The target was a dinitrogenase iron-molybdenum cofactor biosynthesis domain-containing protein from Bacteroidota.

Target sequence: MKIAIAATDNHIDAFVDRHFGRCEWYCIFDTQTNNYEFIPNTAFNLTKGAGYKAIDLLFGKSINVVIAGRFGSRAIEMLRAKDIQMIIPENQITINEILKNCKQNSN

Starting nanobody, numbered sequentially along the chain: EVQLVESGGGLVQPGRSLTLSCAASGSISDPNPDGWYRQAPGKQRELVAAILLFFKQYADSVKGRFTISRDNAKNSIYLQMNSLRPEDTALYYCARGRWLGGPYDYWGQGTQVTVSS

Predicted complex (target, then binder):
Amino acid sequence: MKIAIAATDNHIDAFVDRHFGRCEWYCIFDTQTNNYEFIPNTAFNLTKGAGYKAIDLLFGKSINVVIAGRFGSRAIEMLRAKDIQMIIPENQITINEILKNCKQNSN
Amino acid sequence: EVQLVESGGGLVQPGRSLTLSCAASGSISDPNPDGWYRQAPGKQRELVAAILLFFKQYADSVKGRFTISRDNAKNSIYLQMNSLRPEDTALYYCARGRWLGGPYDYWGQGTQVTVSS
Repeated sequence: MKIAIAATDNHIDAFVDRHFGRCEWYCIFDTQTNNYEFIPNTAFNLTKGAGYKAIDLLFGKSINVVIAGRFGSRAIEMLRAKDIQMIIPENQITINEILKNCKQNSN
Repeated sequence: EVQLVESGGGLVQPGRSLTLSCAASGSISDPNPDGWYRQAPGKQRELVAAILLFFKQYADSVKGRFTISRDNAKNSIYLQMNSLRPEDTALYYCARGRWLGGPYDYWGQGTQVTVSS
């Protein structure tokens, strides 16, 4: 499966960003290959529709799960309509911590 | 198609521990969440715990006492229940679904947990 992680920066030591649609970067992690890439969020600077544009970007990447600190009610509706699972971590967590835990570790 | 079979229920005294197990048939590498639900007689089924990847969610009534886990190699989901109370008495179901916390598409037959005061 593919996981999109809202990131505060374009490296694995960055934290999960507080805002799904307004983070500067997404880390795209493929659990089957253990490969990851950082893509810029082209909707970062939008005053309107940032969540909508971010969802279009992620849908083109065949994302199954999104991890972020917060989702707006409109983003929740749109993500559910596209069968994309949403996770909000309880505590501050780095991209690297997520990647390590997802690399074939069961929980 | 997924089949879920619970085990590990029984009669225990308050304050004791039990581990529930759920054996799943089929792949567990997909993004679908797993969960434990319980239903006491005359009450509605309620979520106890859910897991997706390594992320976990618990009912407020069990936080700090219960732990959900998943072992992909054994295709199994577990519920560790500590400090059991009479109000934990219920039929416990394993479930696999679409969204963390529900709704769920596949259910086991249930395993009875009885905590006698």

Every structure and outcome below reflects how a computer model saw the interface, and none came from an experiment.

The first candidate, L52D in the binder's CDR2, was predicted to bind worse than the start. Leu52 had rested against Gln85 and Ile87 on a target strand, whereas the aspartate version could not be placed reliably. A short, charged side chain was probably a poor partner for the nonpolar surface of Ile87.

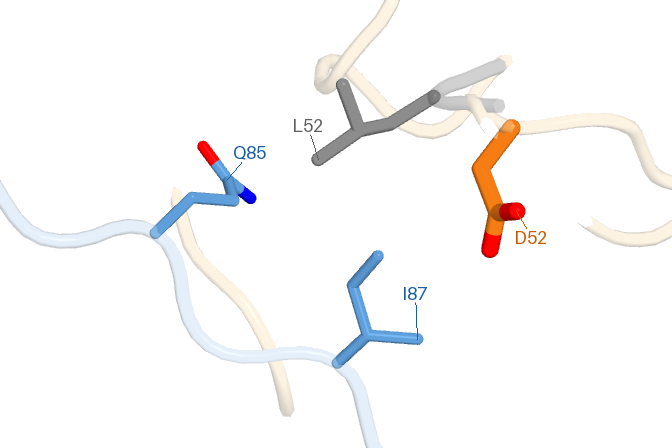
L52D, with the old side chain in gray, the new one in orange, and target residues Gln85 and Ile87 in blue. In every panel, a dashed line is a polar contact in that particular model; the discussion ignores those that don't recur across predictions.

Combining L52M and F54I in CDR2 was computed to be unfavorable. The binder's Phe54 had lain against the target's Ile93 and its helical residues Ile98, Asn101 and Cys102. Both replacements were hydrophobic, yet no dependable binding geometry emerged. Side-chain shape may therefore have mattered, although neither mutation could be blamed alone.

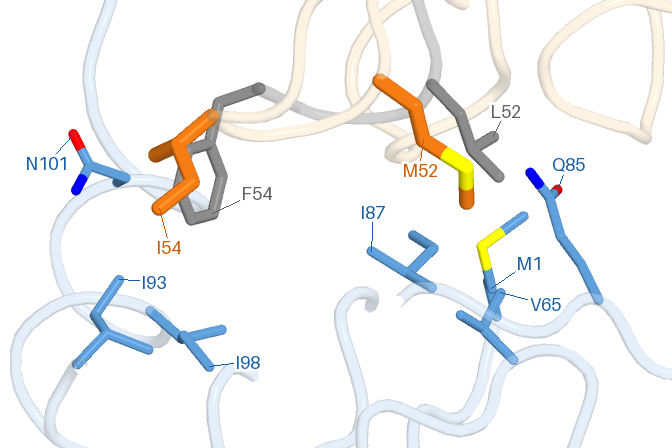
L52M and F54I, with target residues including Gln85, Ile87, Ile93, Ile98 and Asn101.

In CDR3, W99Y was predicted to be tolerated, with no clear gain. Trp99 had spread across the target's Arg80, Asp83, Ile84 and Gln85. The smaller tyrosine leaned only on Arg80 but also hydrogen bonded to its backbone, which may have offset the lost packing. The start remained the best design so far.

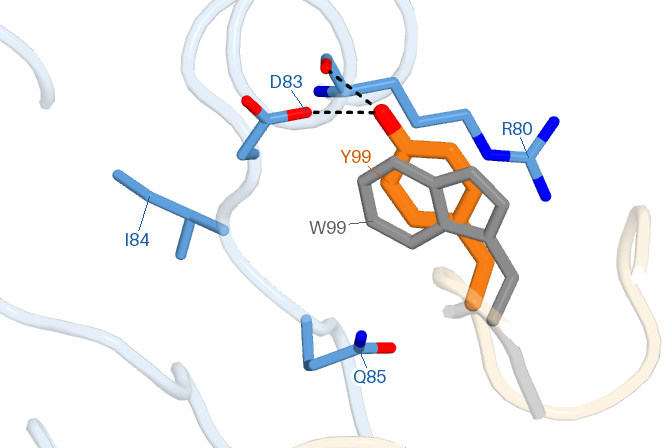
W99Y beside target residues Arg80, Asp83, Ile84 and Gln85.

The mutation L52R was expected to reduce affinity. Leucine's fit against the target's Gln85 and Ile87 gave way to an uncertain complex. Since charges of both signs had now fared poorly here, the likely problem was putting any charge against this patch.

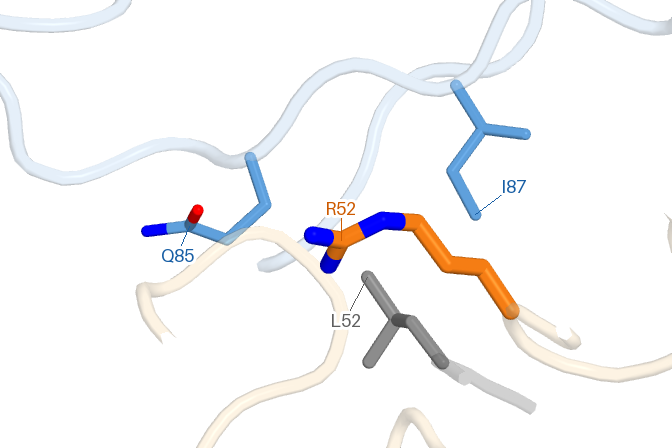
L52R beside target residues Gln85 and Ile87.

One position earlier in CDR2, I51H was predicted to be damaging. Ile51 had made no consistent contact with the target, so lost contacts could not explain why the binder's placement became unreliable. The isoleucine may have supported the loop from within.

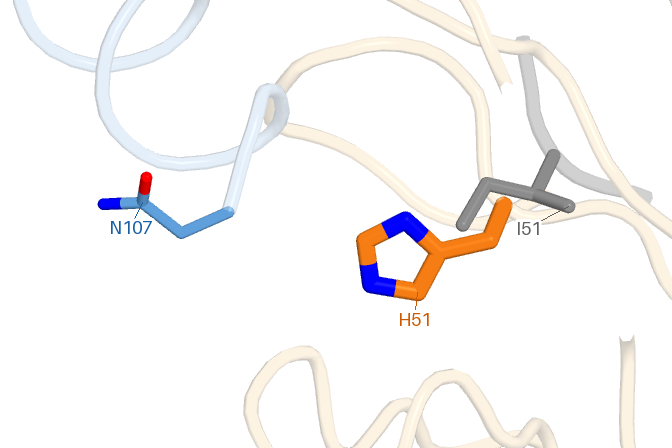
I51H, shown with target residue Asn107.

The next candidate carried P31L in CDR1 and was predicted to bind better. Pro31 had touched the target's Met1 and Val65, while leucine lay against Met1 and Asn64. Its longer nonpolar side chain may have fitted these loop residues more closely, and replacing proline also freed a backbone NH. This became the best design so far.

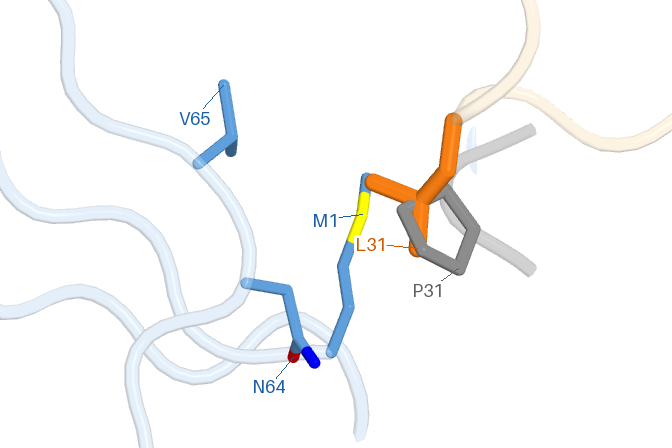
P31L among target residues Met1, Asn64 and Val65.

On that background, W99H was computed to be unfavorable. Histidine kept contact with the target's Arg80 and Asp83 and hydrogen bonded to the latter, while the backbone of the binder's Leu100 gained a hydrogen bond to target Gln85. However, tryptophan's packing against Ile84 and Gln85 was gone. The new polar contacts apparently did not make up for the smaller ring.

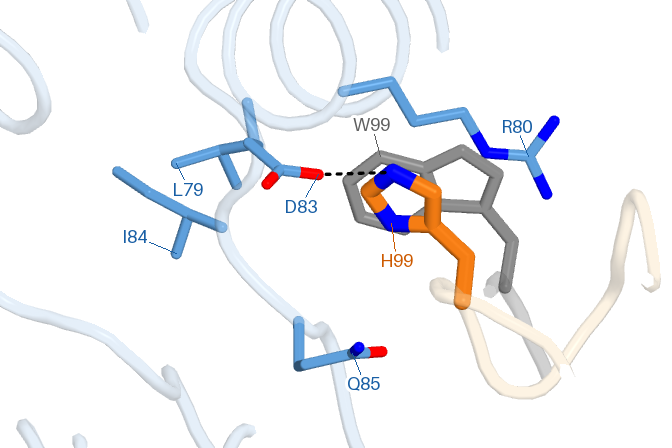
W99H with target residues Leu79, Arg80, Asp83, Ile84 and Gln85.

Together, P33Y in CDR1 and W99Y were expected to reduce affinity. Position 33 only grazed the target's Gln85, whether as proline or tyrosine. At position 99, tryptophan's broad packing dwindled to glancing contact with target Arg80, Gln85 and Met86. That loss was a plausible cause, but the two effects could not be separated.

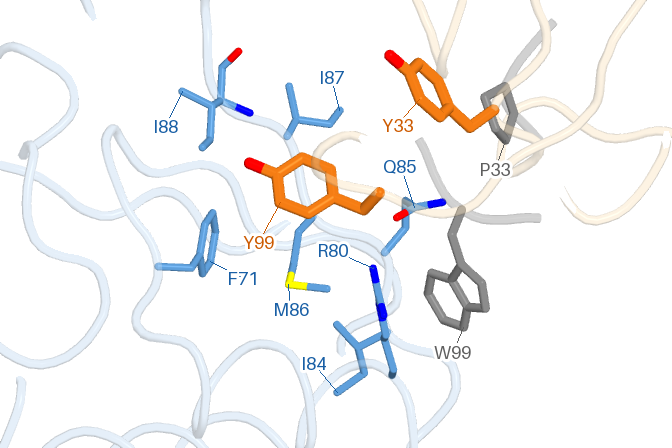
P33Y and W99Y, with target residues including Arg80, Ile84, Gln85 and Met86.

The CDR3 mutation G101D was predicted to be advantageous. Glycine had held no lasting contact, whereas aspartate formed a salt bridge with Arg80 on a target helix. Unlike at position 52, the negative charge here had a positive partner, which probably explained the gain. The best design so far now carried both P31L and G101D.

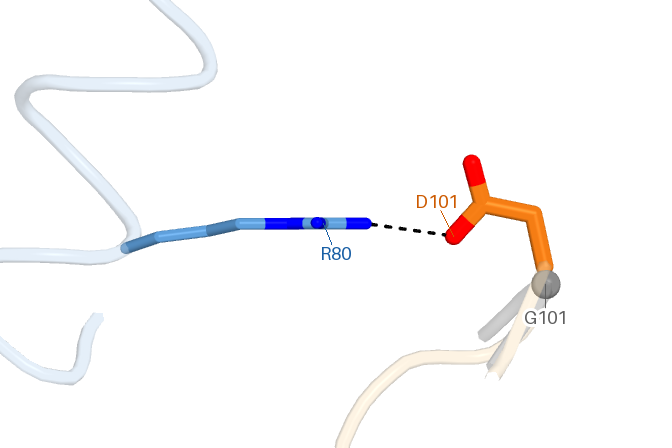
G101D beside target residue Arg80.

A candidate pairing W99T with L100Y was predicted to bind far worse. In the best design so far, Trp99 covered the target's Arg80 and the stretch from Asp83 to Met86, while Leu100 merely brushed Gln85. The double mutant had no well-defined position on the target. Losing the large ring seemed the likelier cause, though a contribution from Tyr100 could not be excluded.

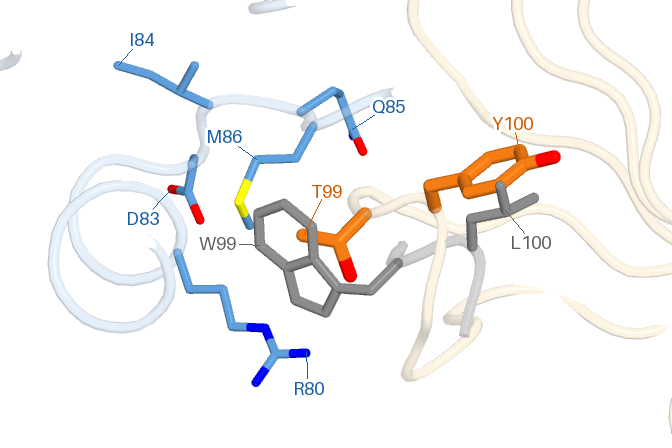
W99T and L100Y, with target residues Arg80 and Asp83 through Met86.

Tried alone again, now alongside Leu31 and Asp101, W99Y was computed to be unfavorable. Tyrosine packed against the target's Arg80 and Gln85 and hydrogen bonded to Asp83 and the Arg80 backbone. It missed Ile84 and Met86, however, and the binder's Arg98 lost its hydrogen bond to the Asp83 backbone. A mutation tolerated in the starting design thus carried a cost here, perhaps because there was now more tryptophan packing to lose.

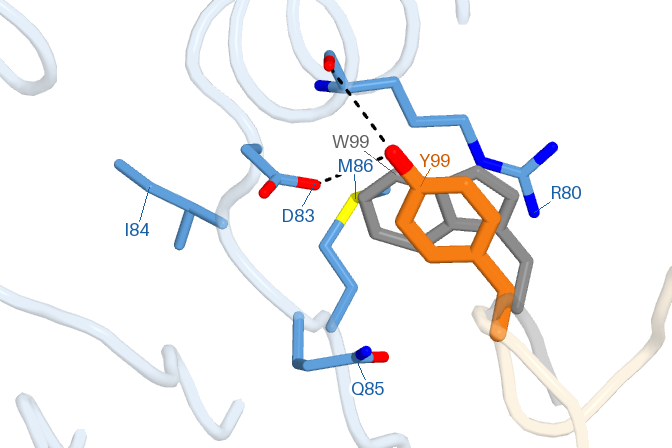
W99Y with target residues Arg80, Asp83, Ile84, Gln85 and Met86.

The combination of L31V and L52H was predicted to be severely damaging. Valine still reached the target's Met1 but lacked Leu31's contact with Asn64 and the backbone hydrogen bond that Leu31 by then made to Gln85. His52 stayed against target Gln85 and Ile87, though with a more polar ring. CDR3 also loosened: Arg98 lost its bond to the target's Asp83 backbone, and Trp99 no longer lay against Asp83 or Ile84. This suggested a shift across the interface, which could not be assigned to either mutation alone.

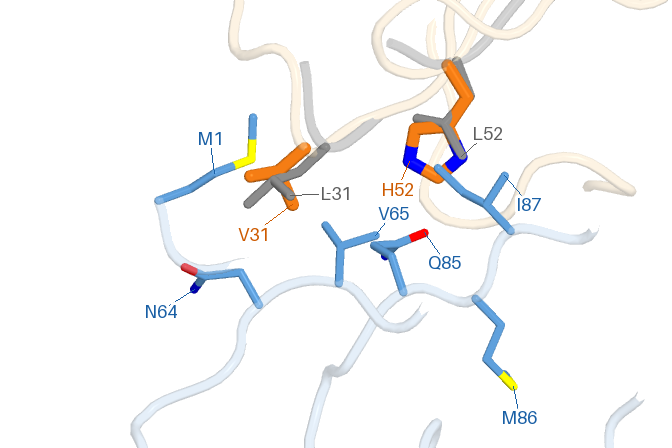
L31V and L52H, with target residues Met1, Asn64, Val65 and Gln85 through Ile87.

With L100V, affinity was expected to stay about the same. Leucine had only skimmed the target's Gln85, and valine made no persistent contact, so there was apparently little to lose. The mutation was not carried forward.

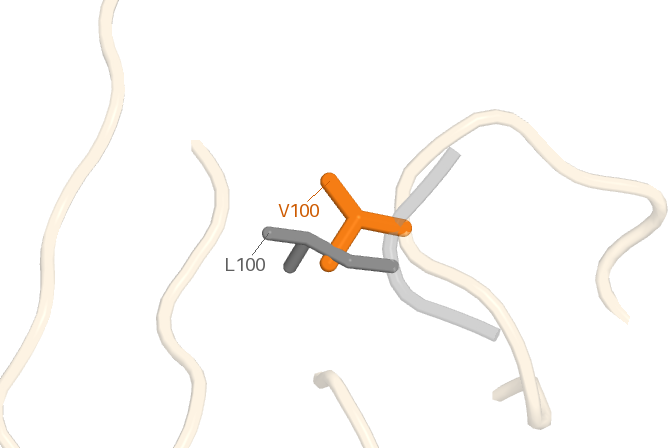
L100V, with no target residue near enough to be drawn.

The candidate carrying W99D was predicted to bind far worse. Tryptophan had spanned the target's Arg80 and Asp83 through Met86, but with aspartate the binder settled into no convincing position. Such a short side chain probably could not cover that surface, and its negative charge may have been repelled by the target's Asp83 despite the nearby Arg80.

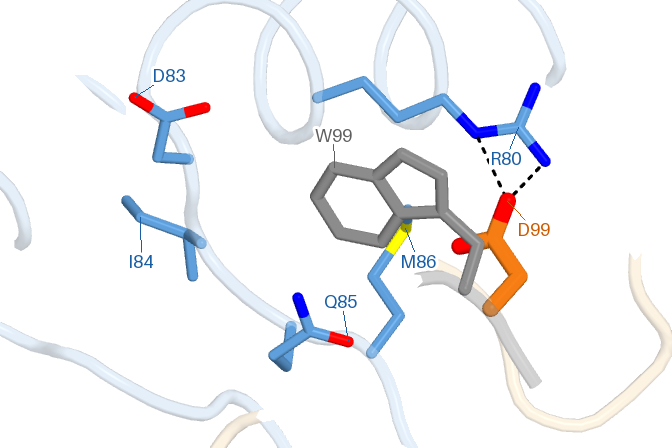
W99D with target residues Arg80, Asp83, Ile84, Gln85 and Met86.

The CDR3 mutation R98K was predicted to be tolerated. Lysine preserved the salt bridge to the target's Asp83 and the bond from the binder's backbone to Gln85, giving up only arginine's hydrogen bond to the Asp83 backbone. Positive charge seemed to matter more than which residue supplied it. With no clear gain, Arg98 stayed.

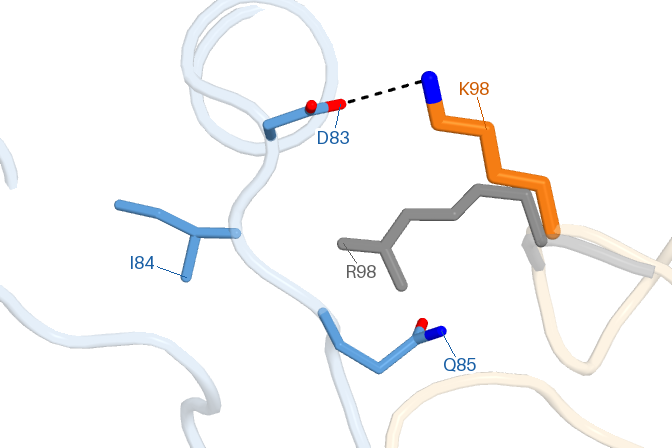
R98K beside target residues Asp83, Ile84 and Gln85.

Introducing K56P and Q57Y together in CDR2 was expected to enhance affinity. Position 56 had only marginal contact with the target's Glu90 before and after. Gln57 had scarcely reached the target loop residues Ile88 and Glu90, but tyrosine packed against both and hydrogen bonded to the Ile88 backbone. Meanwhile, binder Leu53 lost contact with target Met1, as did binder Phe54 with target Ile93. The tyrosine contacts may have outweighed these losses, and proline may have stiffened the loop, but neither mutation was tested alone. Both entered the best design so far.

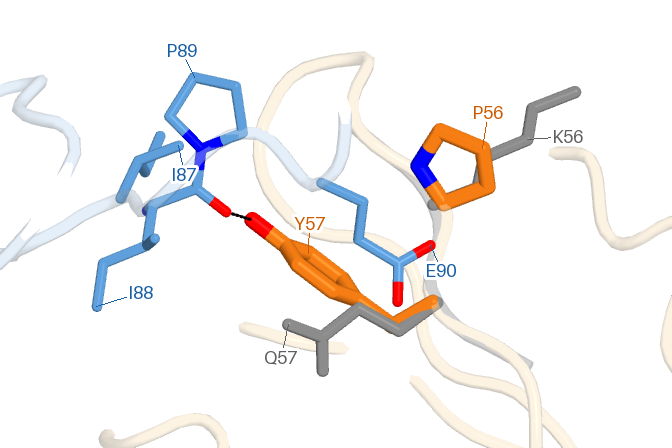
K56P and Q57Y, with target residues Ile87, Ile88, Pro89 and Glu90.

Restoring glycine with D101G was computed to be strongly unfavorable. The salt bridge to the target's Arg80 disappeared, leaving only a faint touch on Gln85, and the binder's Leu31 lost a contact it had acquired with target Val65. This supported the inference that the charge pair helped seat the binder, and Asp101 was retained.

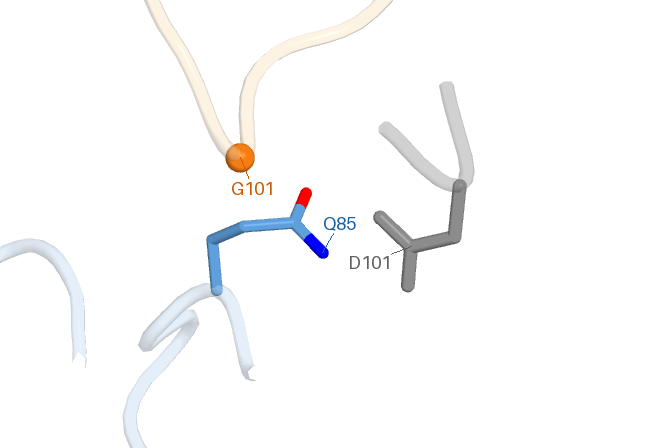
D101G beside target residue Gln85, with the old binder overlaid on the new pose.

The best design overall carried P31L, K56P, Q57Y and G101D. It was predicted to bind far better than the start, and its interface was modelled with confidence.

Final sequence: EVQLVESGGGLVQPGRSLTLSCAASGSISDLNPDGWYRQAPGKQRELVAAILLFFPYYADSVKGRFTISRDNAKNSIYLQMNSLRPEDTALYYCARGRWLDGPYDYWGQGTQVTVSS

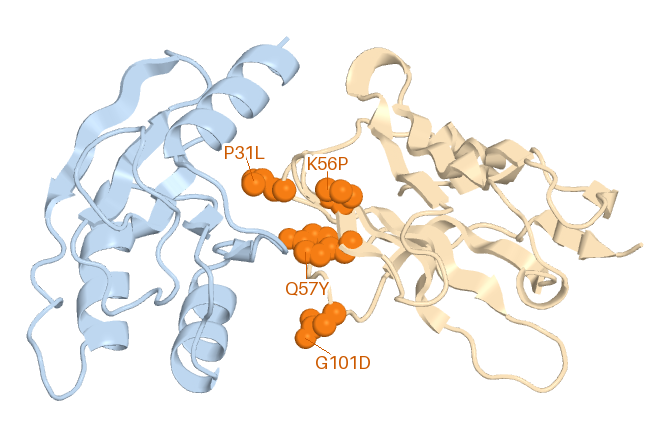
The whole final complex, with the target in pale blue, the binder in pale orange, and side chains that differ from the start as orange spheres.

Taken together, the predictions favored a hydrophobic CDR2, with Leu52 and Leu53 against the target's Ile87, Phe54 against the helix bearing Ile98, and Phe55 among Ile67, Ile87, Pro89 and Ile98. Leu53 and Phe55 were never varied, so their roles rested on modelled contacts alone. Tyr57, accompanied by Pro56, extended this surface to the target's Ile88 and Glu90. In CDR1, leucine at position 31 suited the target patch of Met1, Asn64 and Val65.

In CDR3, the predictions favored tryptophan's large ring at position 99, flanked by a positive residue at 98 for the target's Asp83 and aspartate at 101 for its Arg80. Position 100 accepted leucine or valine. The predictions argued against charge at binder position 52, histidine at 51, smaller side chains at 99 once the other contacts had developed, and removal of the negative charge at 101.